Side-chain changes in a minibinder for a Lishizhenia response regulator

The target is a response regulator receiver domain-containing protein from Lishizhenia.

Target sequence, possibly one domain of the protein: MQKVILIDDDHITHFIFENLLSDEGIDFKAYDSAQSFLNENKSVEDCILLMDVNMPVISGYQLWSILNENYDLSSTSVTIFTSDIRVKNEFSSLNSNVHFIEKHEVNLDTIKALQHGDR

Starting minibinder: MDRKNRKEFKEFLLVIFRPYVTGIPAHIRIVRDPNGKIIIYVDYEGRELKFQFEHPESLFEIFLSKIQKNDPNFKVELVELPEDQ

Predicted structure:
């Protein structure tokens, strides 16, 4: 199972994911900002990034640009994790290699479907 | 937490996450019986879901307290059932 990394400034979301994934044999780490993620992770390998868009200072749009230009994403999937459907439409028109999960649709099966897959 | 409680708790978390991220109001009623069993009713969008726990850990109460403090759309009510007397 690939490591799951959540980048979302909301600590309730962190708590839910920690408890949802802890018994599933999934290595999980959460960051409360794009900056804290970037400070600790100068590269990413074999992981699933779940990114919120509406984050202070560095938005998910800006984080995606940084990742796309400066990181090797060949073994890492990026998923926009949002409650706003308009974000999906905006990202899809600009970035064809990014997955989307609406926050109210998430469950273990949607996260596991991101493992090693394009769907 | 045993395996049944863990599965029930994960299902409860997913159900709670939906109103939390959509902002649609939810009412949570926690009923504790004198034997330590907890039944949780989640009323969301006109539907009521029920979750049952045998002696749940305090993390559950900490979680609900955090949600209630951070989301005005959540109404959490604790009901302690009396012993049969």
């Amino acid at each position: 199972m690939q490591k799951v990394i959540l980048i979302d400034d909301d600590h309730i979301t962190h708590f839910i994911f920690e408890n949802l994934l802890s018994d599933e044999g999934i290595d999980f780490k959460a960051y409360d900002s794009a900056q804290s993620f970037l400070n600790e992770n100068k590269s990413v390998e074999d992981c699933i990034l779940l990114m919120d868009v509406n984050m202070p200072v560095i938005s998910g749009y800006q984080l995606w640009s940084i990742l796309n230009e400066n990181y090797d994403l060949s073994s890492t999937s990026v998923t926009i994790f949002t409650s706003d459907i308009r974000v999906k439409n905006e990202f899809s028109s600009l970035n064809s290699n990014v997955h989307f999960i609406e926050k109210h649709e998430v469950n273990l099966d949607t996260i596991k479907a991101l493992q090693h897959g394009d769907r | 937490m045993d395996r049944k409680n863990r599965k029930e708790f994960k299902e409860f978390l997913l159900v709670i996450f939906r109103p939390y991220v959509t902002g649609i109001p939810a009412h949570i009623r926690i009923v504790r019986d004198p034997n330590g069993k907890i039944i949780i009713y989640v009323d969301y969008e006109g539907r009521e879901l029920k979750f049952q726990f045998e002696h749940p850990e305090s993390l559950f109460e900490i979680f609900l307290s955090k949600i209630q403090k951070n989301d005005p759309n959540f109404k959490v009510e604790l009901v302690e059932l009396p012993e049969d007397q």

Every structure here, and every verdict on whether binding rises, falls or holds, is computed rather than measured.

1. Can you tell me whether changing the binder's phenylalanine 17 to tyrosine improves its affinity? No, predicted affinity drops sharply. Phe17, on the binder's first helix, nestles against target Thr13, Ile16, Phe81, Lys103 and Val106. Tyrosine adds only a hydroxyl, yet the variant cannot be placed reliably on the target. Perhaps this design does not readily accommodate an extra polar group in such greasy surroundings.

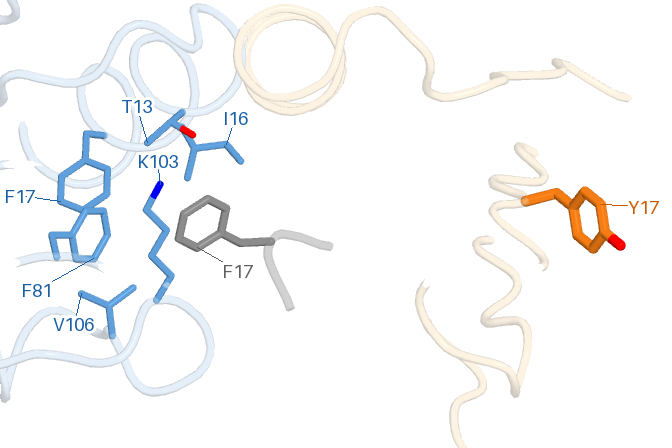
Phenylalanine 17 to tyrosine, overlaid on the earlier pose, with the old side chain gray, the new one orange, and target residues including Thr13, Ile16 and Phe81 blue. Throughout, dashed lines are the polar contacts of just the one model drawn; some don't hold up in repeat predictions, and the text doesn't count them.

2. How is the favourability of binding affected by changing arginine 18 to serine and valine 21 to glutamate? It is predicted to go down a long way. On the first helix, Arg18 rests against target His104, and Val21 against Lys103 and His104. No dependable complex emerges afterwards. Both changes give up hydrocarbon surface, a plausible cost, but their effects cannot be separated.

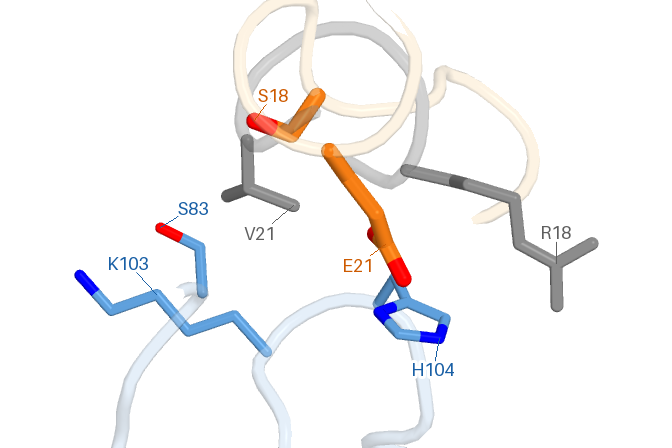
Arginine 18 to serine and valine 21 to glutamate, overlaid on the earlier pose near target Ser83, Lys103 and His104.

3. Would leucine 13 to lysine, with arginine 18 to histidine, strengthen the binder's grip? No, the modelled grip is far weaker. Leu13, also on the first helix, lies against target Ile16 and Asn19. Lysine would bring a charge into that packing, while histidine would shorten the reach toward target His104. Either could hurt, though the new contacts are too uncertain to read.

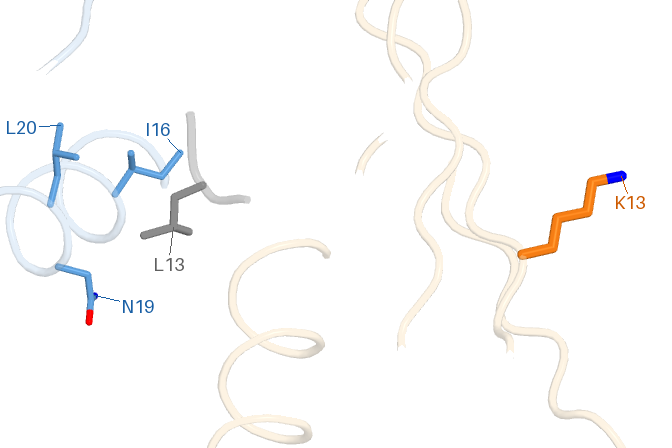
Leucine 13 to lysine, overlaid on the earlier pose beside target Ile16, Asn19 and Leu20.

4. Does affinity improve if we change lysine 10 to phenylalanine and tyrosine 20 to phenylalanine? No, computed affinity falls steeply. In the first helix, Lys10 leans on target Leu20, hydrogen bonds to its backbone and forms a salt bridge with Glu24. Binder Tyr20 hydrogen bonds to target Asp10 and touches Ile12. The variant has no trustworthy placement, possibly because phenylalanine can make none of those polar links.

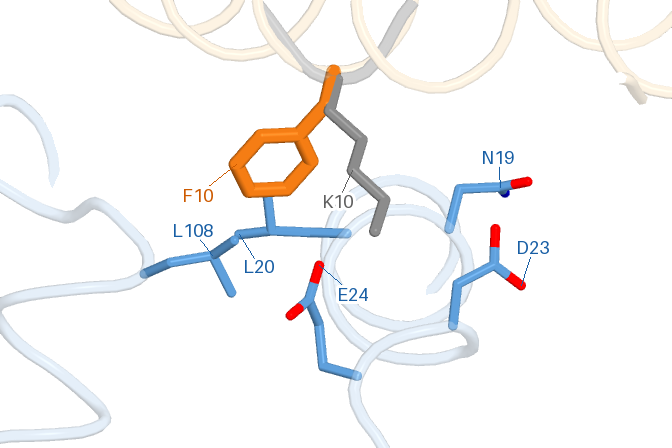
Lysine 10 to phenylalanine, overlaid on the earlier pose near target Leu20, Asp23 and Glu24.

5. What does phenylalanine 17 to threonine do to the favourability of binding? It goes down greatly in the prediction, and the binder's position becomes uncertain. A short, polar side chain presumably cannot fill the space the ring occupies among target Ile16, Phe81 and Val106.

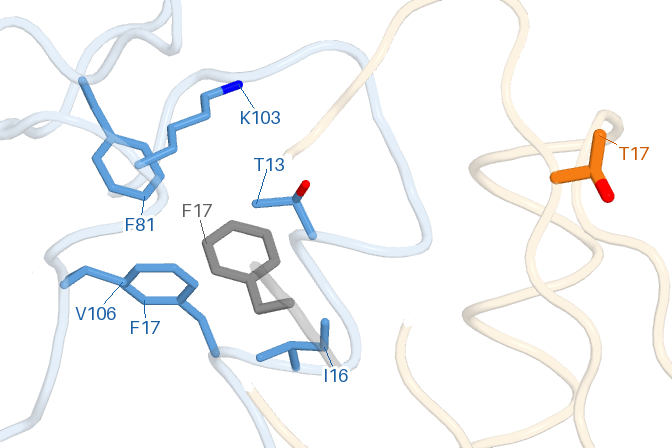
Phenylalanine 17 to threonine, overlaid on the earlier pose among target Ile16, Phe81 and Val106.

6. Would asparagine 70 to lysine tighten the binder's hold? Yes, predicted binding strengthens, and this becomes the running best. Asn70, on the second helix, only grazes target Ile12. The longer lysine lies against Ile12 and forms a salt bridge with target Asp10, while binder Phe63 also gains contact with Ile12. A hydrocarbon stem with a positive tip seems well suited to a greasy residue beside an acid.

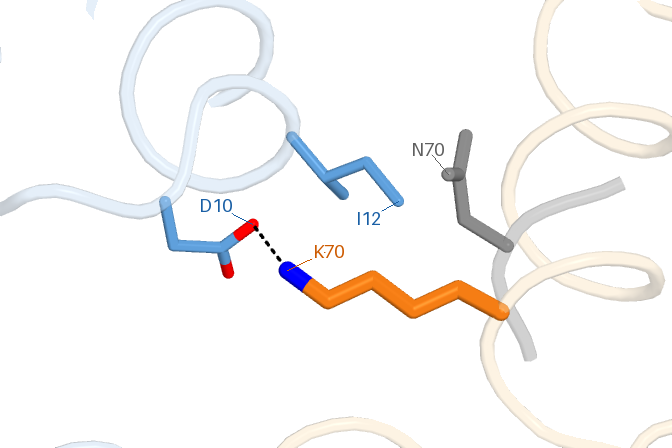
Asparagine 70 to lysine, with target Asp10 and Ile12.

7. Can you say whether threonine 22 to leucine improves affinity? Yes, modelled affinity improves, and Leu22 joins Lys70 in the running best. This first-helix position touches target His104 both before and after. Leucine may cover the histidine ring better, or favour the helix more than threonine does, but the contacts alone do not explain the gain.

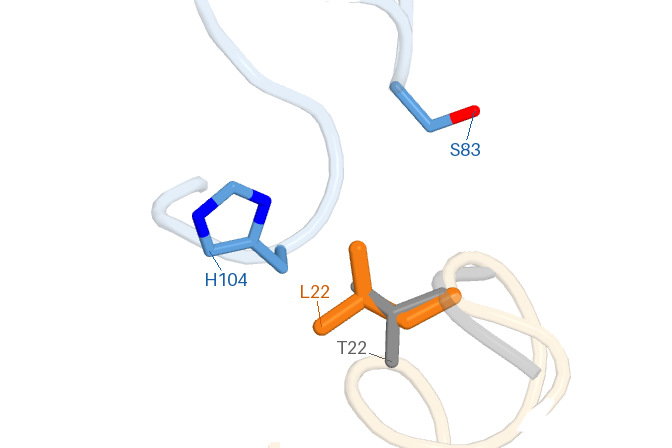
Threonine 22 to leucine, with target Ser83 and His104.

8. How does binding respond to tyrosine 20 to phenylalanine on its own? It is computed to become much less favourable. The ring still sits against target Asp10 and Ile12, but the hydrogen bond to Asp10 disappears with the hydroxyl. That bond therefore looks important, and its loss may also have contributed in step 4.

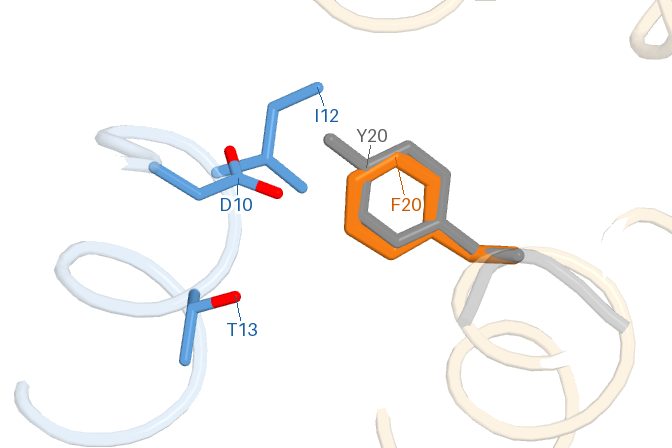
Tyrosine 20 to phenylalanine, with target Asp10, Ile12 and Thr13.

9. Would phenylalanine 17 to tyrosine, together with isoleucine 30 to phenylalanine, strengthen the grip? No, predicted binding stays roughly where it was, and neither change is kept. Tyr17 retains the old ring's neighbours and adds a hydrogen bond to target Thr13, while binder Leu13 picks up target Phe15. Position 30, on the binder's first strand, makes no lasting target contact in either form. So tyrosine can fit, at least in this company.

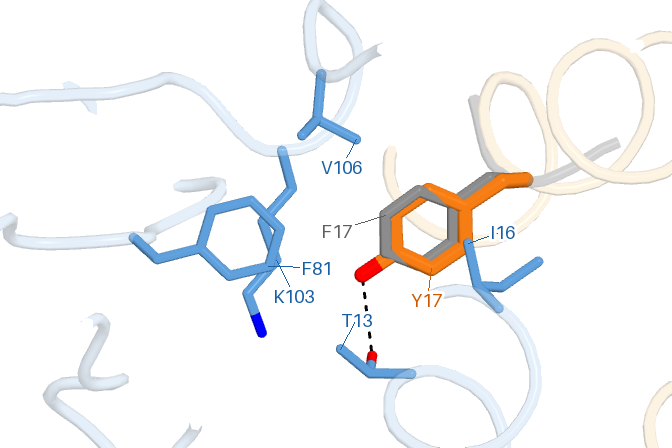
Phenylalanine 17 to tyrosine, with target Thr13, Ile16, Phe81, Lys103 and Val106.

10. Is affinity improved by phenylalanine 17 to glutamate? No, it is expected to drop severely, and no convincing bound arrangement appears. You might hope for a salt bridge with target Lys103, but losing the ring and burying a charge beside Ile16, Phe81 and Val106 probably costs far more.

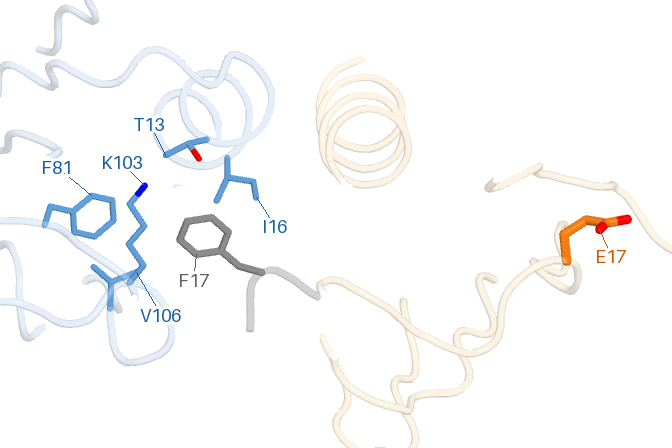
Phenylalanine 17 to glutamate, overlaid on the earlier pose among target Ile16, Phe81, Lys103 and Val106.

11. What happens to the favourability of binding with leucine 13 to glutamine? It goes down steeply in the model. Leucine's packing against target Ile16 and Asn19 gives way to a complex too uncertain to interpret. Unlike step 3, this change comes alone, and it suggests that even an uncharged polar group is a poor substitute for leucine here.

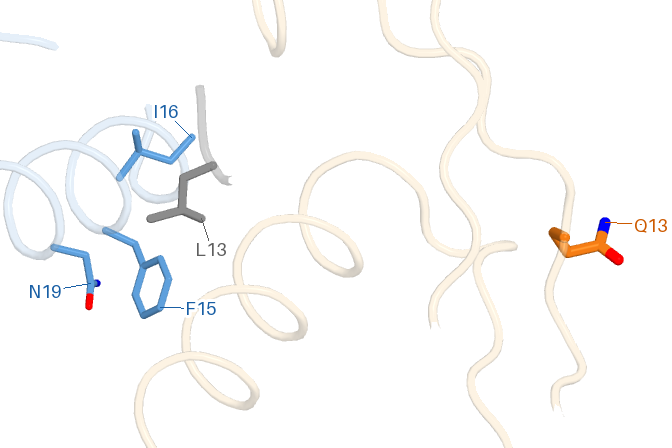
Leucine 13 to glutamine, overlaid on the earlier pose beside target Phe15, Ile16 and Asn19.

12. Would the binder hold more firmly with lysine 10 to arginine and leucine 13 to phenylalanine? No, its predicted hold weakens greatly. Arg10 keeps the salt bridges that Lys10 now makes with target Asp23 and Glu24, but loses the hydrogen bond to the Leu20 backbone. Phe13 trades target Ile16 for Phe15, and binder Phe9 loses its contacts with target Phe15 and Asn19. The larger ring may be crowding out its neighbour, though either change could be responsible.

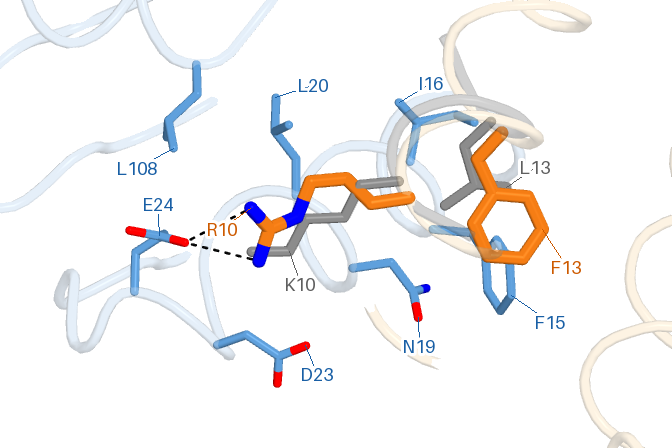
Lysine 10 to arginine and leucine 13 to phenylalanine, with target Phe15, Ile16, Asn19, Leu20, Asp23 and Glu24.

13. Can you tell me whether phenylalanine 17 to tyrosine, paired with arginine 18 to phenylalanine, improves affinity? No, computed affinity is far lower. The original residues occupy the pocket by target Phe81 and lean on His104, respectively. With the replacements the binder finds no reliable position, so the contacts cannot tell us which change matters more.

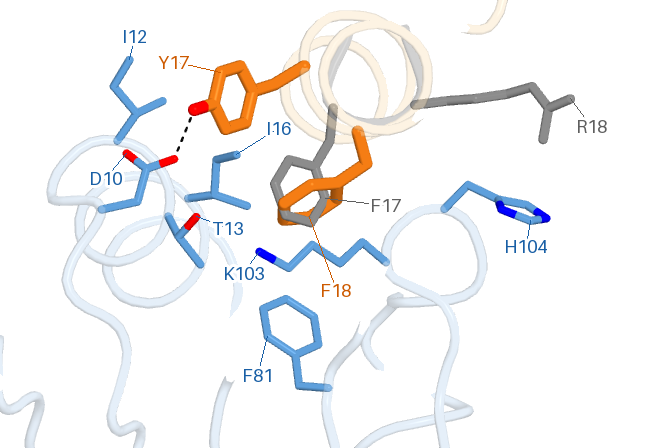
Phenylalanine 17 to tyrosine and arginine 18 to phenylalanine, with target Thr13, Ile16, Phe81, Lys103 and His104.

14. How is binding affected by phenylalanine 17 to tyrosine alone, now that the running best carries Lys70 and Leu22? Its predicted favourability goes far down, and the ring's place by target Thr13 and Phe81 is no longer assured. Compare step 9, which differs only by having Phe30. A residue away from the interface apparently makes tyrosine tolerable, perhaps by adjusting the binder's own packing.

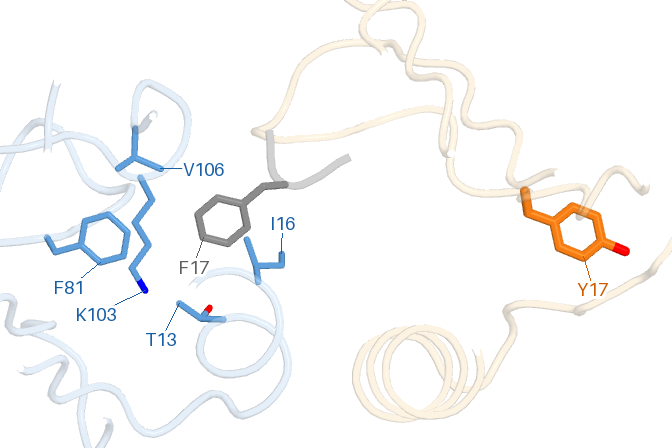
Phenylalanine 17 to tyrosine, overlaid on the earlier pose among target Thr13, Ile16 and Phe81.

15. Would arginine 18 to leucine and phenylalanine 63 to leucine strengthen the grip? No, the modelled grip is much weaker. Leu18 still touches target His104. On the second helix, Phe63 spans target Ile12, Phe15 and Ile16, whereas Leu63 reaches only Phe15. Binder Lys66 gains contact with target Ile12, and Lys10 a hydrogen bond to the backbone of target Ser22, without making up the loss. The missing ring is a likely cause, but it is not tested alone.

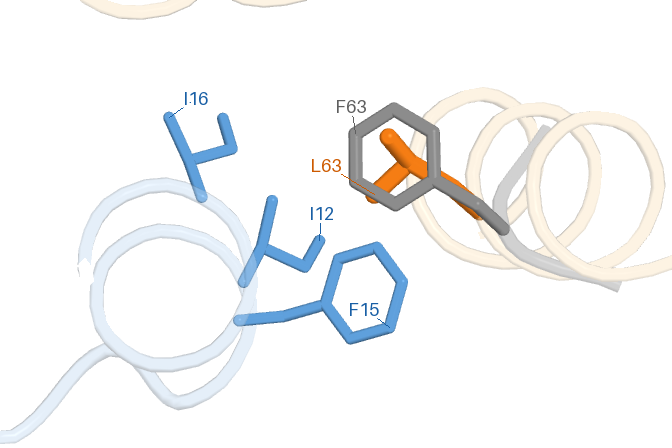
Phenylalanine 63 to leucine, with target Ile12, Phe15 and Ile16.

16. Does phenylalanine 17 to leucine raise affinity? No, predicted affinity drops heavily. Leu17 gives up all of the ring's partners and touches target His104 instead. Binder Lys10 also gains a hydrogen bond to the backbone of target Ser22 while losing its salt bridge with Asp23. Being hydrophobic seems insufficient at position 17 without the size and flat shape of a ring.

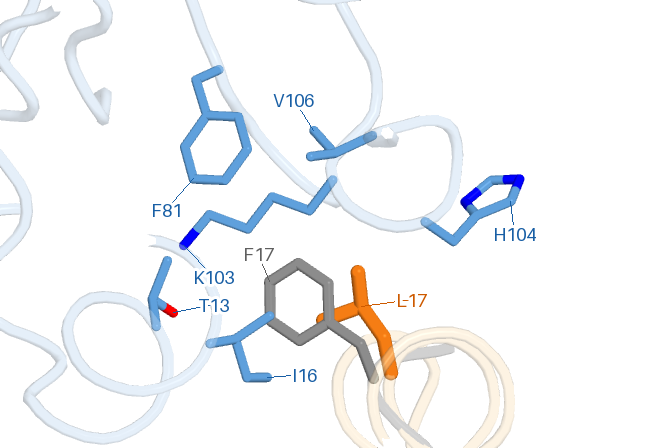
Phenylalanine 17 to leucine, with target Thr13, Ile16, Phe81 and His104.

17. Which way does phenylalanine 17 to valine move the favourability of binding? Far downward, by the computation. Val17 keeps target Ile16 but loses Thr13, Phe81, Lys103 and Val106, and binder Val21 parts from target His104. Valine appears too short to span the pocket.

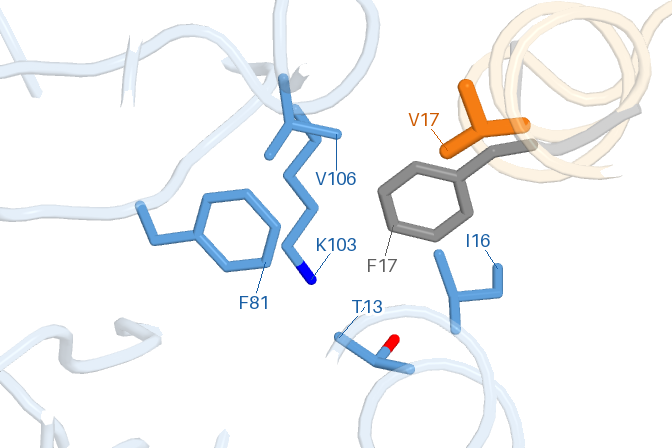
Phenylalanine 17 to valine, with target Thr13, Ile16, Phe81, Lys103 and Val106.

18. Would phenylalanine 74 to isoleucine give a firmer grip? Yes, binding is predicted to strengthen, and Ile74 enters the running best. Neither side chain at this position on the fourth strand stays in touch with the target. Elsewhere, binder Arg6 gains a hydrogen bond to target Ser22. A small adjustment of the fold is possible, but the contacts offer no direct explanation.

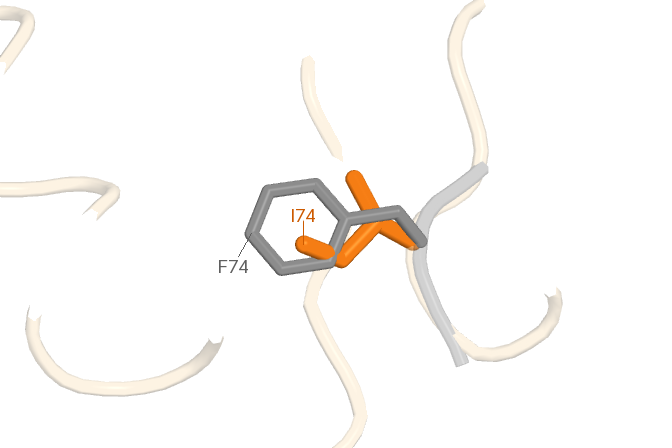
Phenylalanine 74 to isoleucine, with no target residue near enough to be drawn.

19. Can you say whether phenylalanine 17 to tyrosine, with phenylalanine 60 to leucine, improves affinity? Yes, modelled affinity improves, and both changes are kept. Tyr17 preserves the ring's packing and hydrogen bonds to target Thr13, while binder Lys70 loses its salt bridge with target Asp10. Position 60, on the second helix, has no persistent target contact before or after. Leu60, the inherited Ile74 or both may help tyrosine settle, but neither new change can take the credit alone.

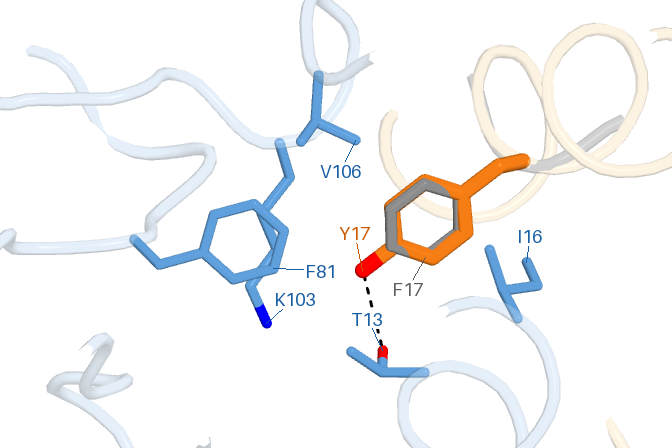
Phenylalanine 17 to tyrosine, among target Thr13, Ile16, Phe81, Lys103 and Val106.

The best design overall comes from step 19 and carries Tyr17, Leu22, Leu60, Lys70 and Ile74. It is predicted to bind far better than the starting design, with a confidently modelled interface.

Final sequence: MDRKNRKEFKEFLLVIYRPYVLGIPAHIRIVRDPNGKIIIYVDYEGRELKFQFEHPESLLEIFLSKIQKKDPNIKVELVELPEDQ

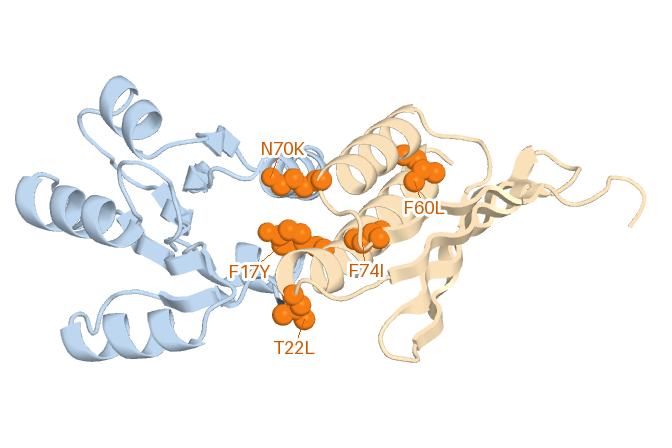
The whole final complex, with the target pale blue, the binder pale orange and the side chains that differ from the start as orange spheres.

What, then, does this target want from a binder? The predictions favour an aromatic ring at binder position 17, set among target Thr13, Ile16, Phe81, Lys103 and Val106. Phenylalanine is the dependable choice. Tyrosine can add a hydrogen bond to Thr13, but holds up only alongside certain changes away from the interface, so the binder's own packing deserves attention too.

Along the rest of the first helix, they favour leucine at 13 against target Ile16, tyrosine at 20 with its hydroxyl on target Asp10, and leucine at 22 against target His104. The best design also keeps Lys10 by target Leu20, Asp23 and Glu24, and Arg18 and Val21 by His104, though these binder positions are changed only in pairs. On the second helix, it keeps the broad ring of Phe63 over target Phe15 and Ile16, likewise never changed alone. Lysine is favoured at 70, where contact with target Ile12 persists even when the salt bridge does not.

The predictions argue against small, aliphatic or acidic side chains at 17, polar ones at 13, and loss of the hydroxyl at 20. More tentatively, they also discourage extra bulk at 13 and a smaller side chain at 63.